Researcher: How can a nanobody grip a surface made mostly of loops, where leucines and prolines sit among charged and polar groups that are costly to pull away from water? The target is a ferrous iron transporter FeoA-like domain-containing protein from Chloroflexota.

Target: MKQESTSPSNTLPLSLTPQGETVLIEQIRGGKKMRQRLMDLGLNQGARIRIIKNEMPGPLIIAVKKDGRLALGRGMSQKIMVTLVREDNPSGEK

Starting nanobody: DVQLQASGGGSVQAGGSLRLSCVASQNISDFATVGWYRQVPGSQRERVALIYETLIIYAGSVEGRFTISRDNAKNSIYLQMNNLKPEDSAVYYCRAFRFRDYWGQGTQVTVSS

Predicted complex (target, then binder):
Amino acid sequence: MKQESTSPSNTLPLSLTPQGETVLIEQIRGGKKMRQRLMDLGLNQGARIRIIKNEMPGPLIIAVKKDGRLALGRGMSQKIMVTLVREDNPSGEK
Amino acid sequence: DVQLQASGGGSVQAGGSLRLSCVASQNISDFATVGWYRQVPGSQRERVALIYETLIIYAGSVEGRFTISRDNAKNSIYLQMNNLKPEDSAVYYCRAFRFRDYWGQGTQVTVSS
Repeated sequence: MKQESTSPSNTLPLSLTPQGETVLIEQIRGGKKMRQRLMDLGLNQGARIRIIKNEMPGPLIIAVKKDGRLALGRGMSQKIMVTLVREDNPSGEK
Repeated sequence: DVQLQASGGGSVQAGGSLRLSCVASQNISDFATVGWYRQVPGSQRERVALIYETLIIYAGSVEGRFTISRDNAKNSIYLQMNNLKPEDSAVYYCRAFRFRDYWGQGTQVTVSS
């Protein structure tokens, strides 16, 4: 059996994802408390986010949902594993 | 400040091949991600291929035809483009990222039918 689309090798850390890219959250490698904080912010597995600014010094700035931008610390963002998507708005209804 | 110099574009018939090169002014091993993007006039720049460690991601339209590689000893990123199609015509830009983005100046690829 082949499981190409579900392989962990298809992911990279959010902290190292170039700005302007749109990604899906695949895995959060933090503890229970960190995962709960991220879920409360809408950053759970399957969440679609866009990298707004990823330039040192400073936090990672991401867009979640149509009306929210978040600043993430580098320690947290390196524990969030993502896959890159081709389109900012694939096949969703708007 | 890092500079990227893209080259290797040109005109070729459909079915032909080209090899793009991108030379960095500093060690490319210092970058977390490197890649090639392309843009046709009036459209957004789109990802063609990207490398992160052993992960290589291709756009679906080029998978099986294009191969991205990096050579740290030569501070270079390459894109081998085989079986070229007219829809591959674009300006191709190399990109390197770790703490900020660096972009090459672009190299034009034109594929005639």

Modeller: All structures and binding effects here are computed, not measured. Numbering runs sequentially along each chain, without an antibody scheme. Each mutant is made from and compared with the reference, the best design so far, and substitutions are always in the binder.

Researcher: In CDR3, Phe99 rests against target Met56, and their backbones share a hydrogen bond. Would I regret ordering Phe99Gln?

Modeller: Probably; predicted binding gets worse. Glutamine keeps both interactions. Binder Glu63 gains a salt bridge to target Arg86, but binder Arg95 and Phe97 lose their hold on target Glu21 and Pro18, respectively, which may outweigh that gain.

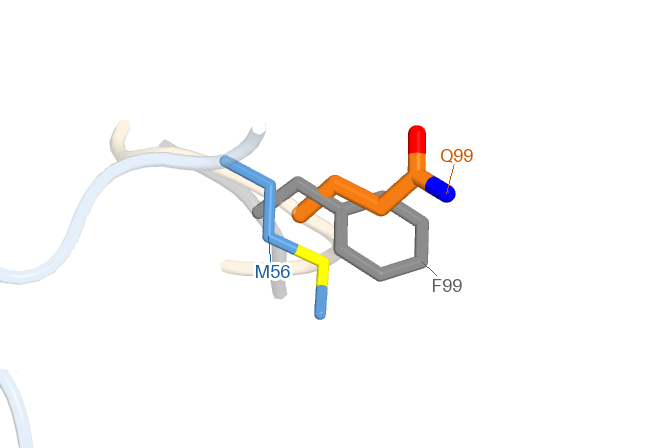
Phe99Gln beside target Met56, with the old side chain gray, the new one orange and target residues blue. Here and below, any dashes link polar atoms that lie close in one sampled model; the text follows the consensus of the predictions, so the two can differ.

Researcher: Ile57 in CDR2 lies against target Leu84. Should I anticipate weaker binding from Ile57Thr?

Modeller: No, better binding is predicted, and this becomes the reference. The smaller, more polar threonine only grazes Leu84, so the contacts don't explain the gain.

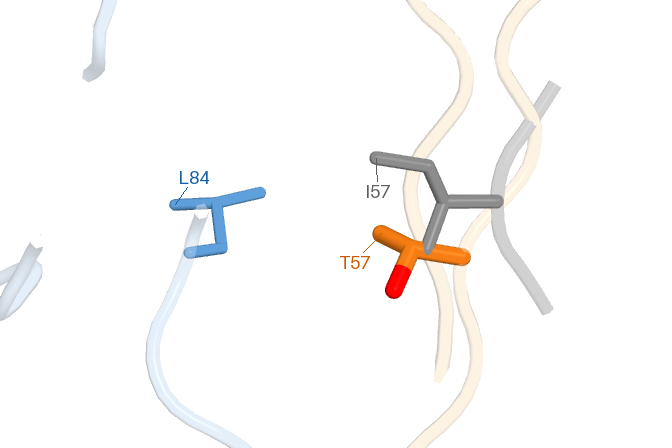
Ile57Thr beside target Leu84.

Researcher: With Thr57 in place, Phe99 still meets target Met56. Would Phe99Gln now hold on more firmly?

Modeller: No, far less firmly, by prediction. The complex has no reliable modelled arrangement, so the cause is unclear.

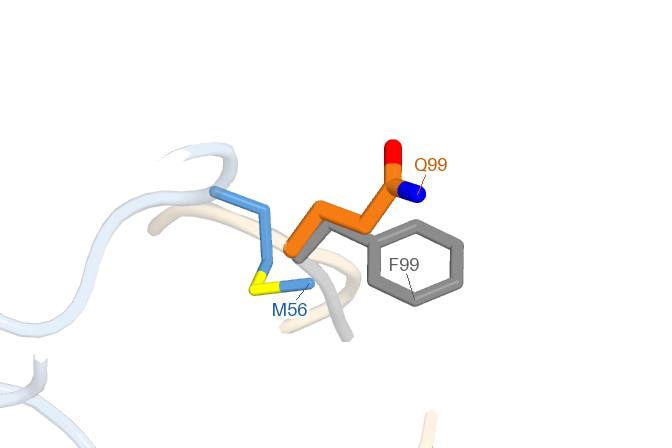
Phe99Gln near target Met56.

Researcher: Neighbouring Arg98 has no consistent target partner. Is the effect of Arg98Ile/Phe99Gln on affinity positive, negative or null?

Modeller: Strongly negative, as computed. The Met56 interactions persist, and binder Thr33 gains a hydrogen bond to the target's Leu16 backbone, leaving the loss unexplained.

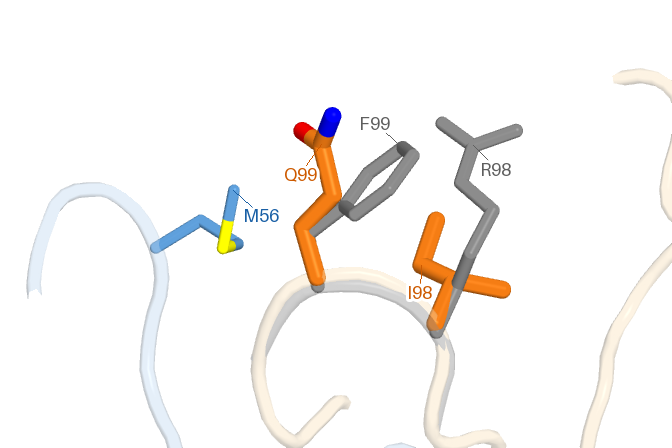
Arg98Ile/Phe99Gln with target Met56.

Researcher: Leu55 in CDR2 touches target Asn10 and Thr11, while Phe97 in CDR3 covers target Leu16, Pro18 and Asn54. Is Leu55Asn/Phe97His/Phe99Arg an order I'd regret?

Modeller: Probably; expected binding is much worse, and no dependable binding geometry emerges. Making three hydrophobic side chains polar may cost too much packing, but none can be blamed individually.

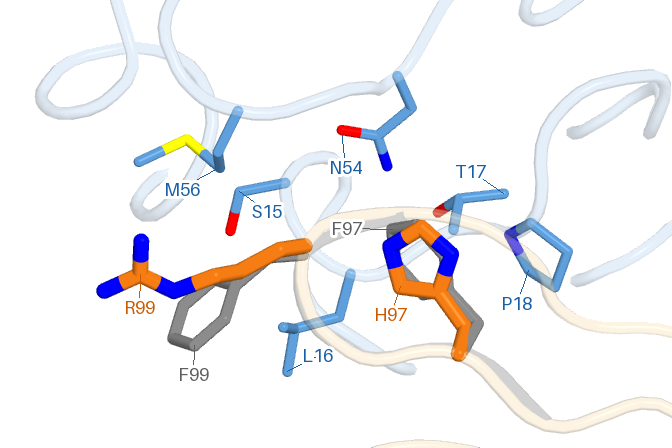
Phe97His/Phe99Arg among target Leu16, Pro18, Asn54 and Met56.

Researcher: Would one anticipate weaker binding from Leu55Tyr, replacing that same leucine beside target Asn10 and Thr11?

Modeller: Yes, weaker binding is anticipated. Tyrosine only brushes target Ser9, Asn10 and Thr11, suggesting that the ring fails to settle in this background.

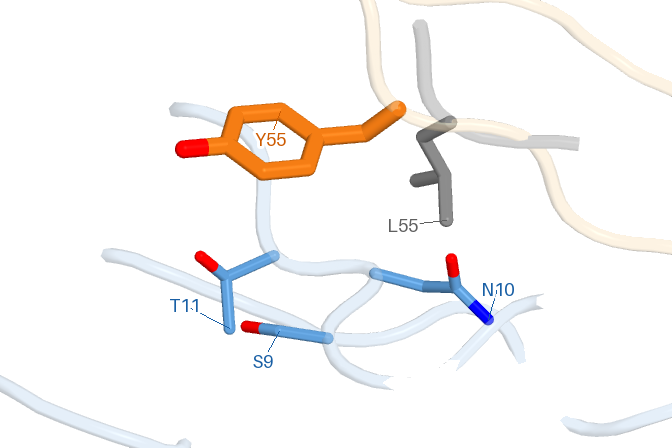
Leu55Tyr beside target Ser9, Asn10 and Thr11.

Researcher: Phe31 in CDR1 makes no lasting target contact, while Leu55 and Phe99 have their usual partners. Would Phe31Met/Leu55Tyr/Phe99Gln grip more firmly?

Modeller: Yes, a firmer grip is predicted, and all three carry forward. Tyr55 now lies against target Asn10, Thr11, Leu12, Thr83 and Leu84, hydrogen-bonding to the Leu84 backbone. Met31 stays unengaged and Gln99 retains target Met56. Binder Thr33, Thr57 and Tyr58 gain interactions with target Leu16, Leu84 and Arg86, respectively. Since Leu55Tyr and Phe99Gln each hurt alone, the combination may seat the binder differently, though Met31's role isn't isolated.

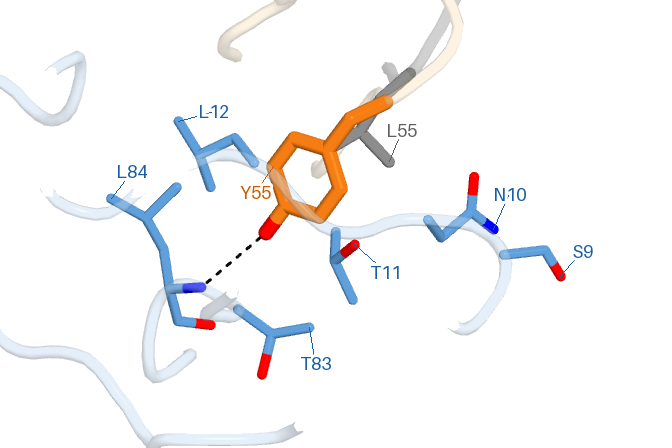
Leu55Tyr among target Asn10, Thr11, Leu12, Thr83 and Leu84.

Researcher: So Tyr55 spans the target's Asn10 loop and Leu84 strand. Is the effect of Tyr55Thr positive, negative or null?

Modeller: Negative for predicted affinity, by a wide margin. Threonine touches target Asn10 and hydrogen-bonds to the Thr11 backbone, but seems too short to reach the strand. Contacts with target Pro18, Glu21 and Arg86 also thin out.

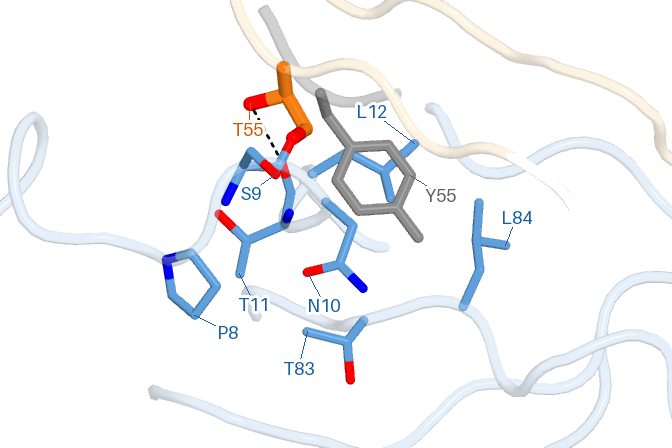
Tyr55Thr with target Asn10, Thr11, Thr83 and Leu84.

Researcher: Tyr52 in CDR2 nestles against target Leu12, Pro13 and Leu16, and Arg100 in CDR3 forms a salt bridge with target Glu55. Would I regret Tyr52Met/Arg100Lys?

Modeller: Probably; modelled binding drops sharply. Met52 contacts target Leu12 and Leu84, leaving Pro13 and Leu16, and Lys100 loses the salt bridge. Binder Asp101 gains a backbone hydrogen bond to target Glu55 but brings like charges together, while binder Leu50 leaves target Pro18 and Leu84. Either substitution could be responsible.

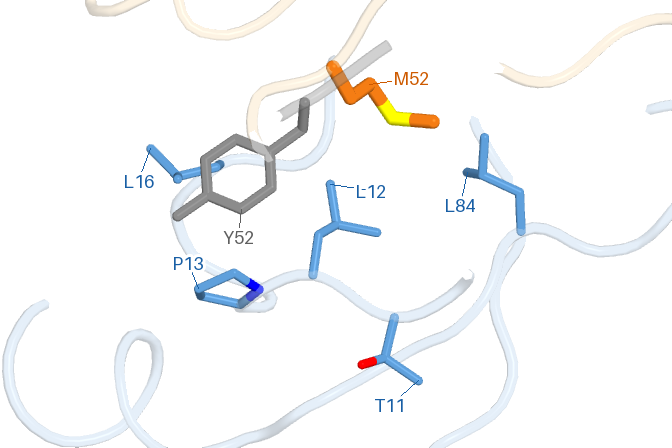
Tyr52Met among target Leu12, Pro13, Leu16 and Leu84.

Researcher: Phe97 still covers target Leu16, Pro18 and Asn54, and Gln99 meets target Met56. Should I expect Phe97Trp/Gln99Gly to bind less well?

Modeller: Yes, far weaker binding is expected, with no trustworthy placement of the binder. Tryptophan might crowd the site, or glycine might loosen CDR3.

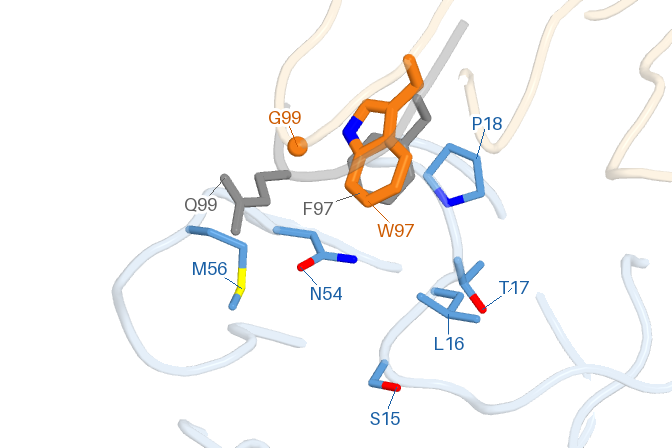
Phe97Trp/Gln99Gly with target Leu16, Pro18, Asn54 and Met56.

Researcher: Ala32 in CDR1 shares target Leu16 with Tyr52, and Asp101 in CDR3 skims target Pro18 and Gln19. Would Ala32Asn/Tyr52Trp/Asp101Gln hold more tightly?

Modeller: No, much less tightly in the prediction. Trp52 meets target Leu12, Thr17, Val82 and Leu84, abandoning Pro13 and Leu16. Asn32 and Gln101 make only faint contacts, and binder Thr33 loses its hydrogen bond. Poorer coverage of target Leu16 is a plausible cause, though the substitutions aren't separated.

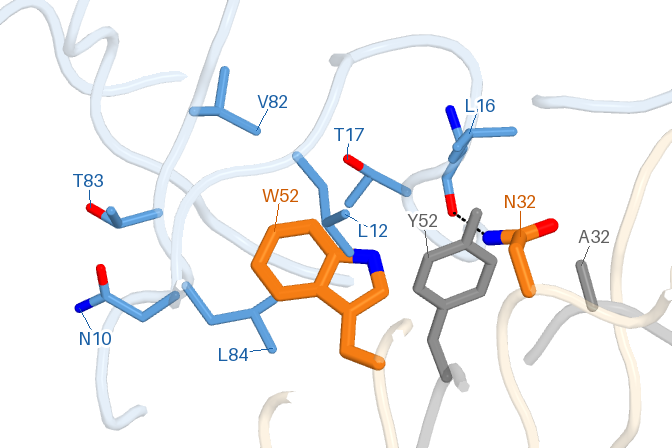
Ala32Asn/Tyr52Trp among target Leu12, Leu16, Thr17, Val82 and Leu84.

Researcher: Ala59 in CDR2 just reaches target Arg86, and Tyr55 bridges loop and strand. Is Tyr55Gln/Ala59Val positive, negative or null for affinity?

Modeller: The computed effect is large and negative. Gln55 merely grazes target Ser9, Asn10 and Thr11, and Val59 brushes target Arg86 and Asp88. Losing the aromatic bridge is the likely cost, as with threonine.

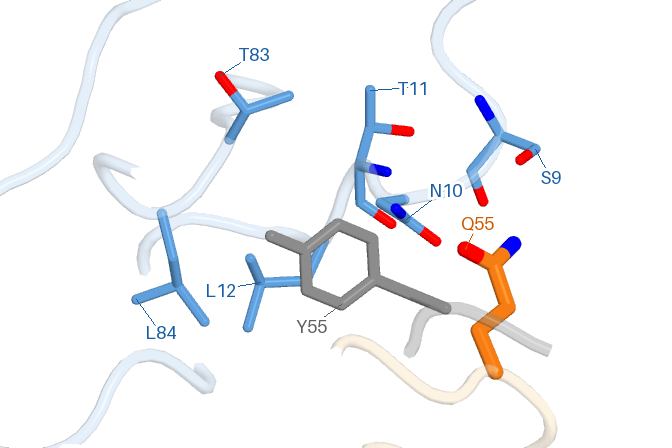
Tyr55Gln near target Ser9, Asn10, Thr11 and Leu84.

Researcher: Tyr55 also hydrogen-bonds to the target's Leu84 backbone. Would I regret ordering Tyr55Phe?

Modeller: Probably; predicted binding gets worse. The ring keeps its packing partners, but the hydrogen bond disappears, and binder Leu50 and Thr57 slip off Leu84. The hydroxyl apparently helps anchor this region.

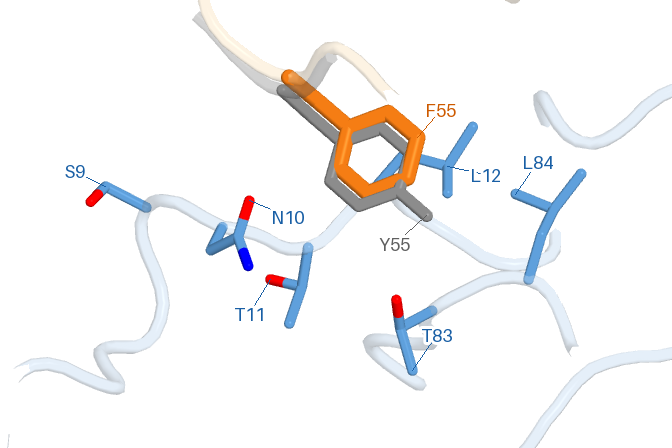
Tyr55Phe beside target Asn10, Thr11, Leu12, Thr83 and Leu84.

Researcher: Would one anticipate weaker binding from Tyr52Phe, at the ring facing target Leu12, Pro13 and Leu16?

Modeller: No, comparable binding is anticipated, and the reference keeps Tyr52. Phenylalanine preserves those contacts, suggesting that the ring matters here and the hydroxyl is dispensable.

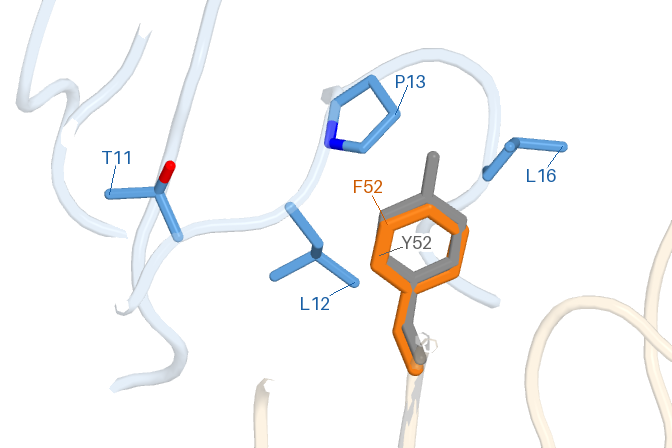
Tyr52Phe beside target Leu12, Pro13 and Leu16.

Researcher: With Ala32 against target Leu16 and Tyr55 across loop and strand, would Ala32Ile/Tyr55Phe give a firmer hold?

Modeller: No, the modelled hold is far weaker. Ile32 has no stable contact, and Phe55 loses target Thr83 as well as the hydrogen bond. The drop exceeds that for Tyr55Phe alone, hinting that position 32 tolerates bulk poorly.

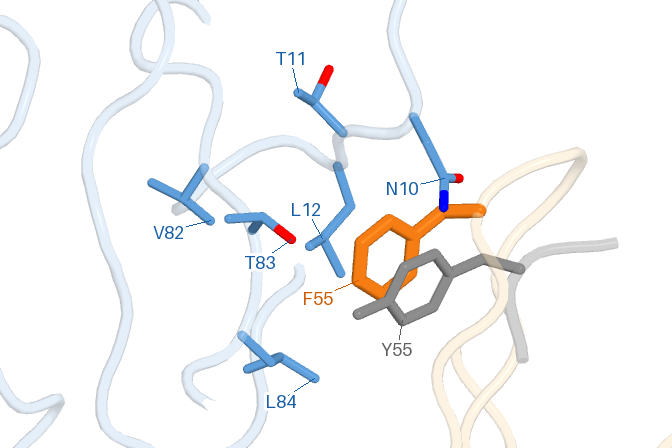
Tyr55Phe with target Asn10, Leu12, Thr83 and Leu84.

Researcher: Ala59 lightly touches target Arg86, as Asp101 does target Pro18 and Gln19. Is the effect of Ala59Val/Asp101Ser positive, negative or null?

Modeller: Positive for predicted affinity, and both join the reference. Val59 rests against target Glu87 and Asp88, while Ser101 skims target Pro18. Binder Gly60 gains a backbone-to-backbone hydrogen bond with target Arg86, and binder Ser61 bonds to target Asp88. Engaging that loop may outweigh the lost salt bridge from binder Arg95 to target Glu21, but neither substitution earns sole credit.

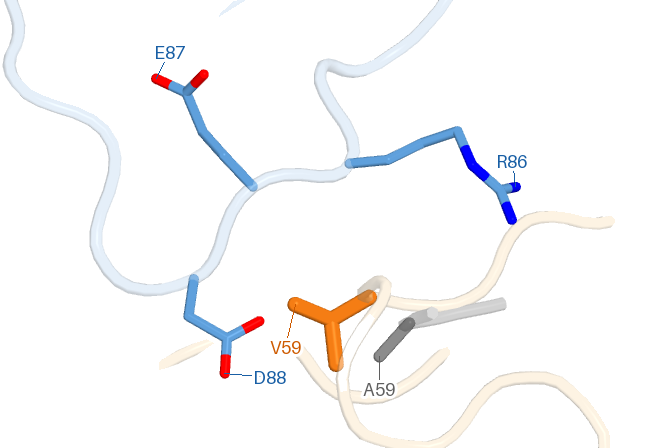
Ala59Val beside target Arg86, Glu87 and Asp88.

Researcher: Val59 now meets that loop, and Tyr55 still reaches from target Asn10 to Leu84. Is Tyr55Leu/Val59Ala something I'd regret?

Modeller: Probably; computed binding is far worse. Leu55 retains only target Asn10, Ala59 disengages, and binder Gly60 loses its hydrogen bond, although Arg95 regains its salt bridge. Weakening both footholds likely explains the drop.

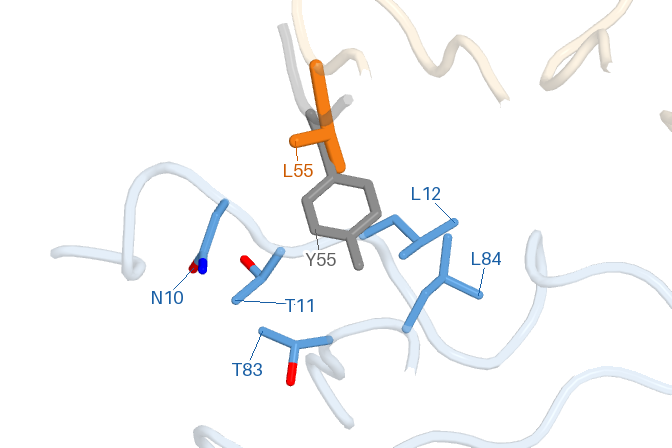
Tyr55Leu among target Asn10, Thr11, Leu12, Thr83 and Leu84.

Researcher: Which design comes out best overall?

Modeller: Phe31Met/Leu55Tyr/Ile57Thr/Ala59Val/Phe99Gln/Asp101Ser, which has a confidently modelled interface and is predicted to bind far better than the start.

Its sequence: DVQLQASGGGSVQAGGSLRLSCVASQNISDMATVGWYRQVPGSQRERVALIYETYITYVGSVEGRFTISRDNAKNSIYLQMNNLKPEDSAVYYCRAFRQRSYWGQGTQVTVSS

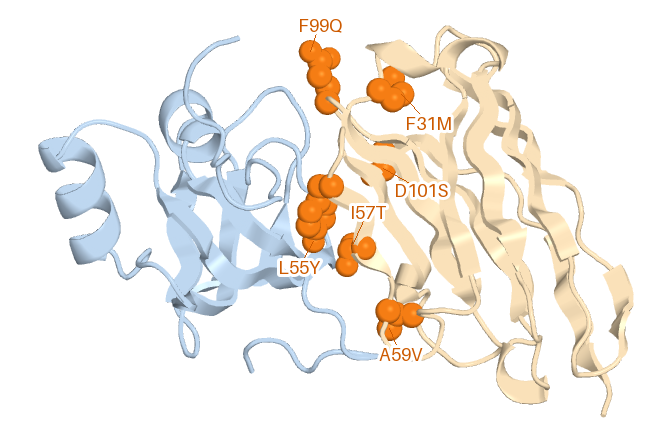
The final complex, with the target pale blue, the binder pale orange and side chains that differ from the start as orange spheres.

Researcher: What does this target want from a binder?

Modeller: The predictions favor hydrophobic packing combined with hydrogen bonds to the target's backbone. At binder position 55 they favor tyrosine, provided the surrounding sequence lets it span the target's Asn10 loop and Leu84 strand. Position 52 suits tyrosine or phenylalanine against target Leu12, Pro13 and Leu16. On the evidence of combined substitutions, small Ala32, aromatic Phe97 and positively charged Arg100, facing target Glu55, seem worth keeping.

They also favor Thr57, and Val59 together with Ser101. Binder framework residues Tyr37 and Arg47 supply polar partners for target Glu21, though neither is varied. Position 99 pairs its backbone with target Met56, but glutamine there is favored only alongside Met31 and Tyr55.

The predictions discourage removing the ring or hydroxyl of a seated Tyr55 and, less certainly, enlarging binder positions 32, 52 or 97. They also warn against judging a substitution in just one background.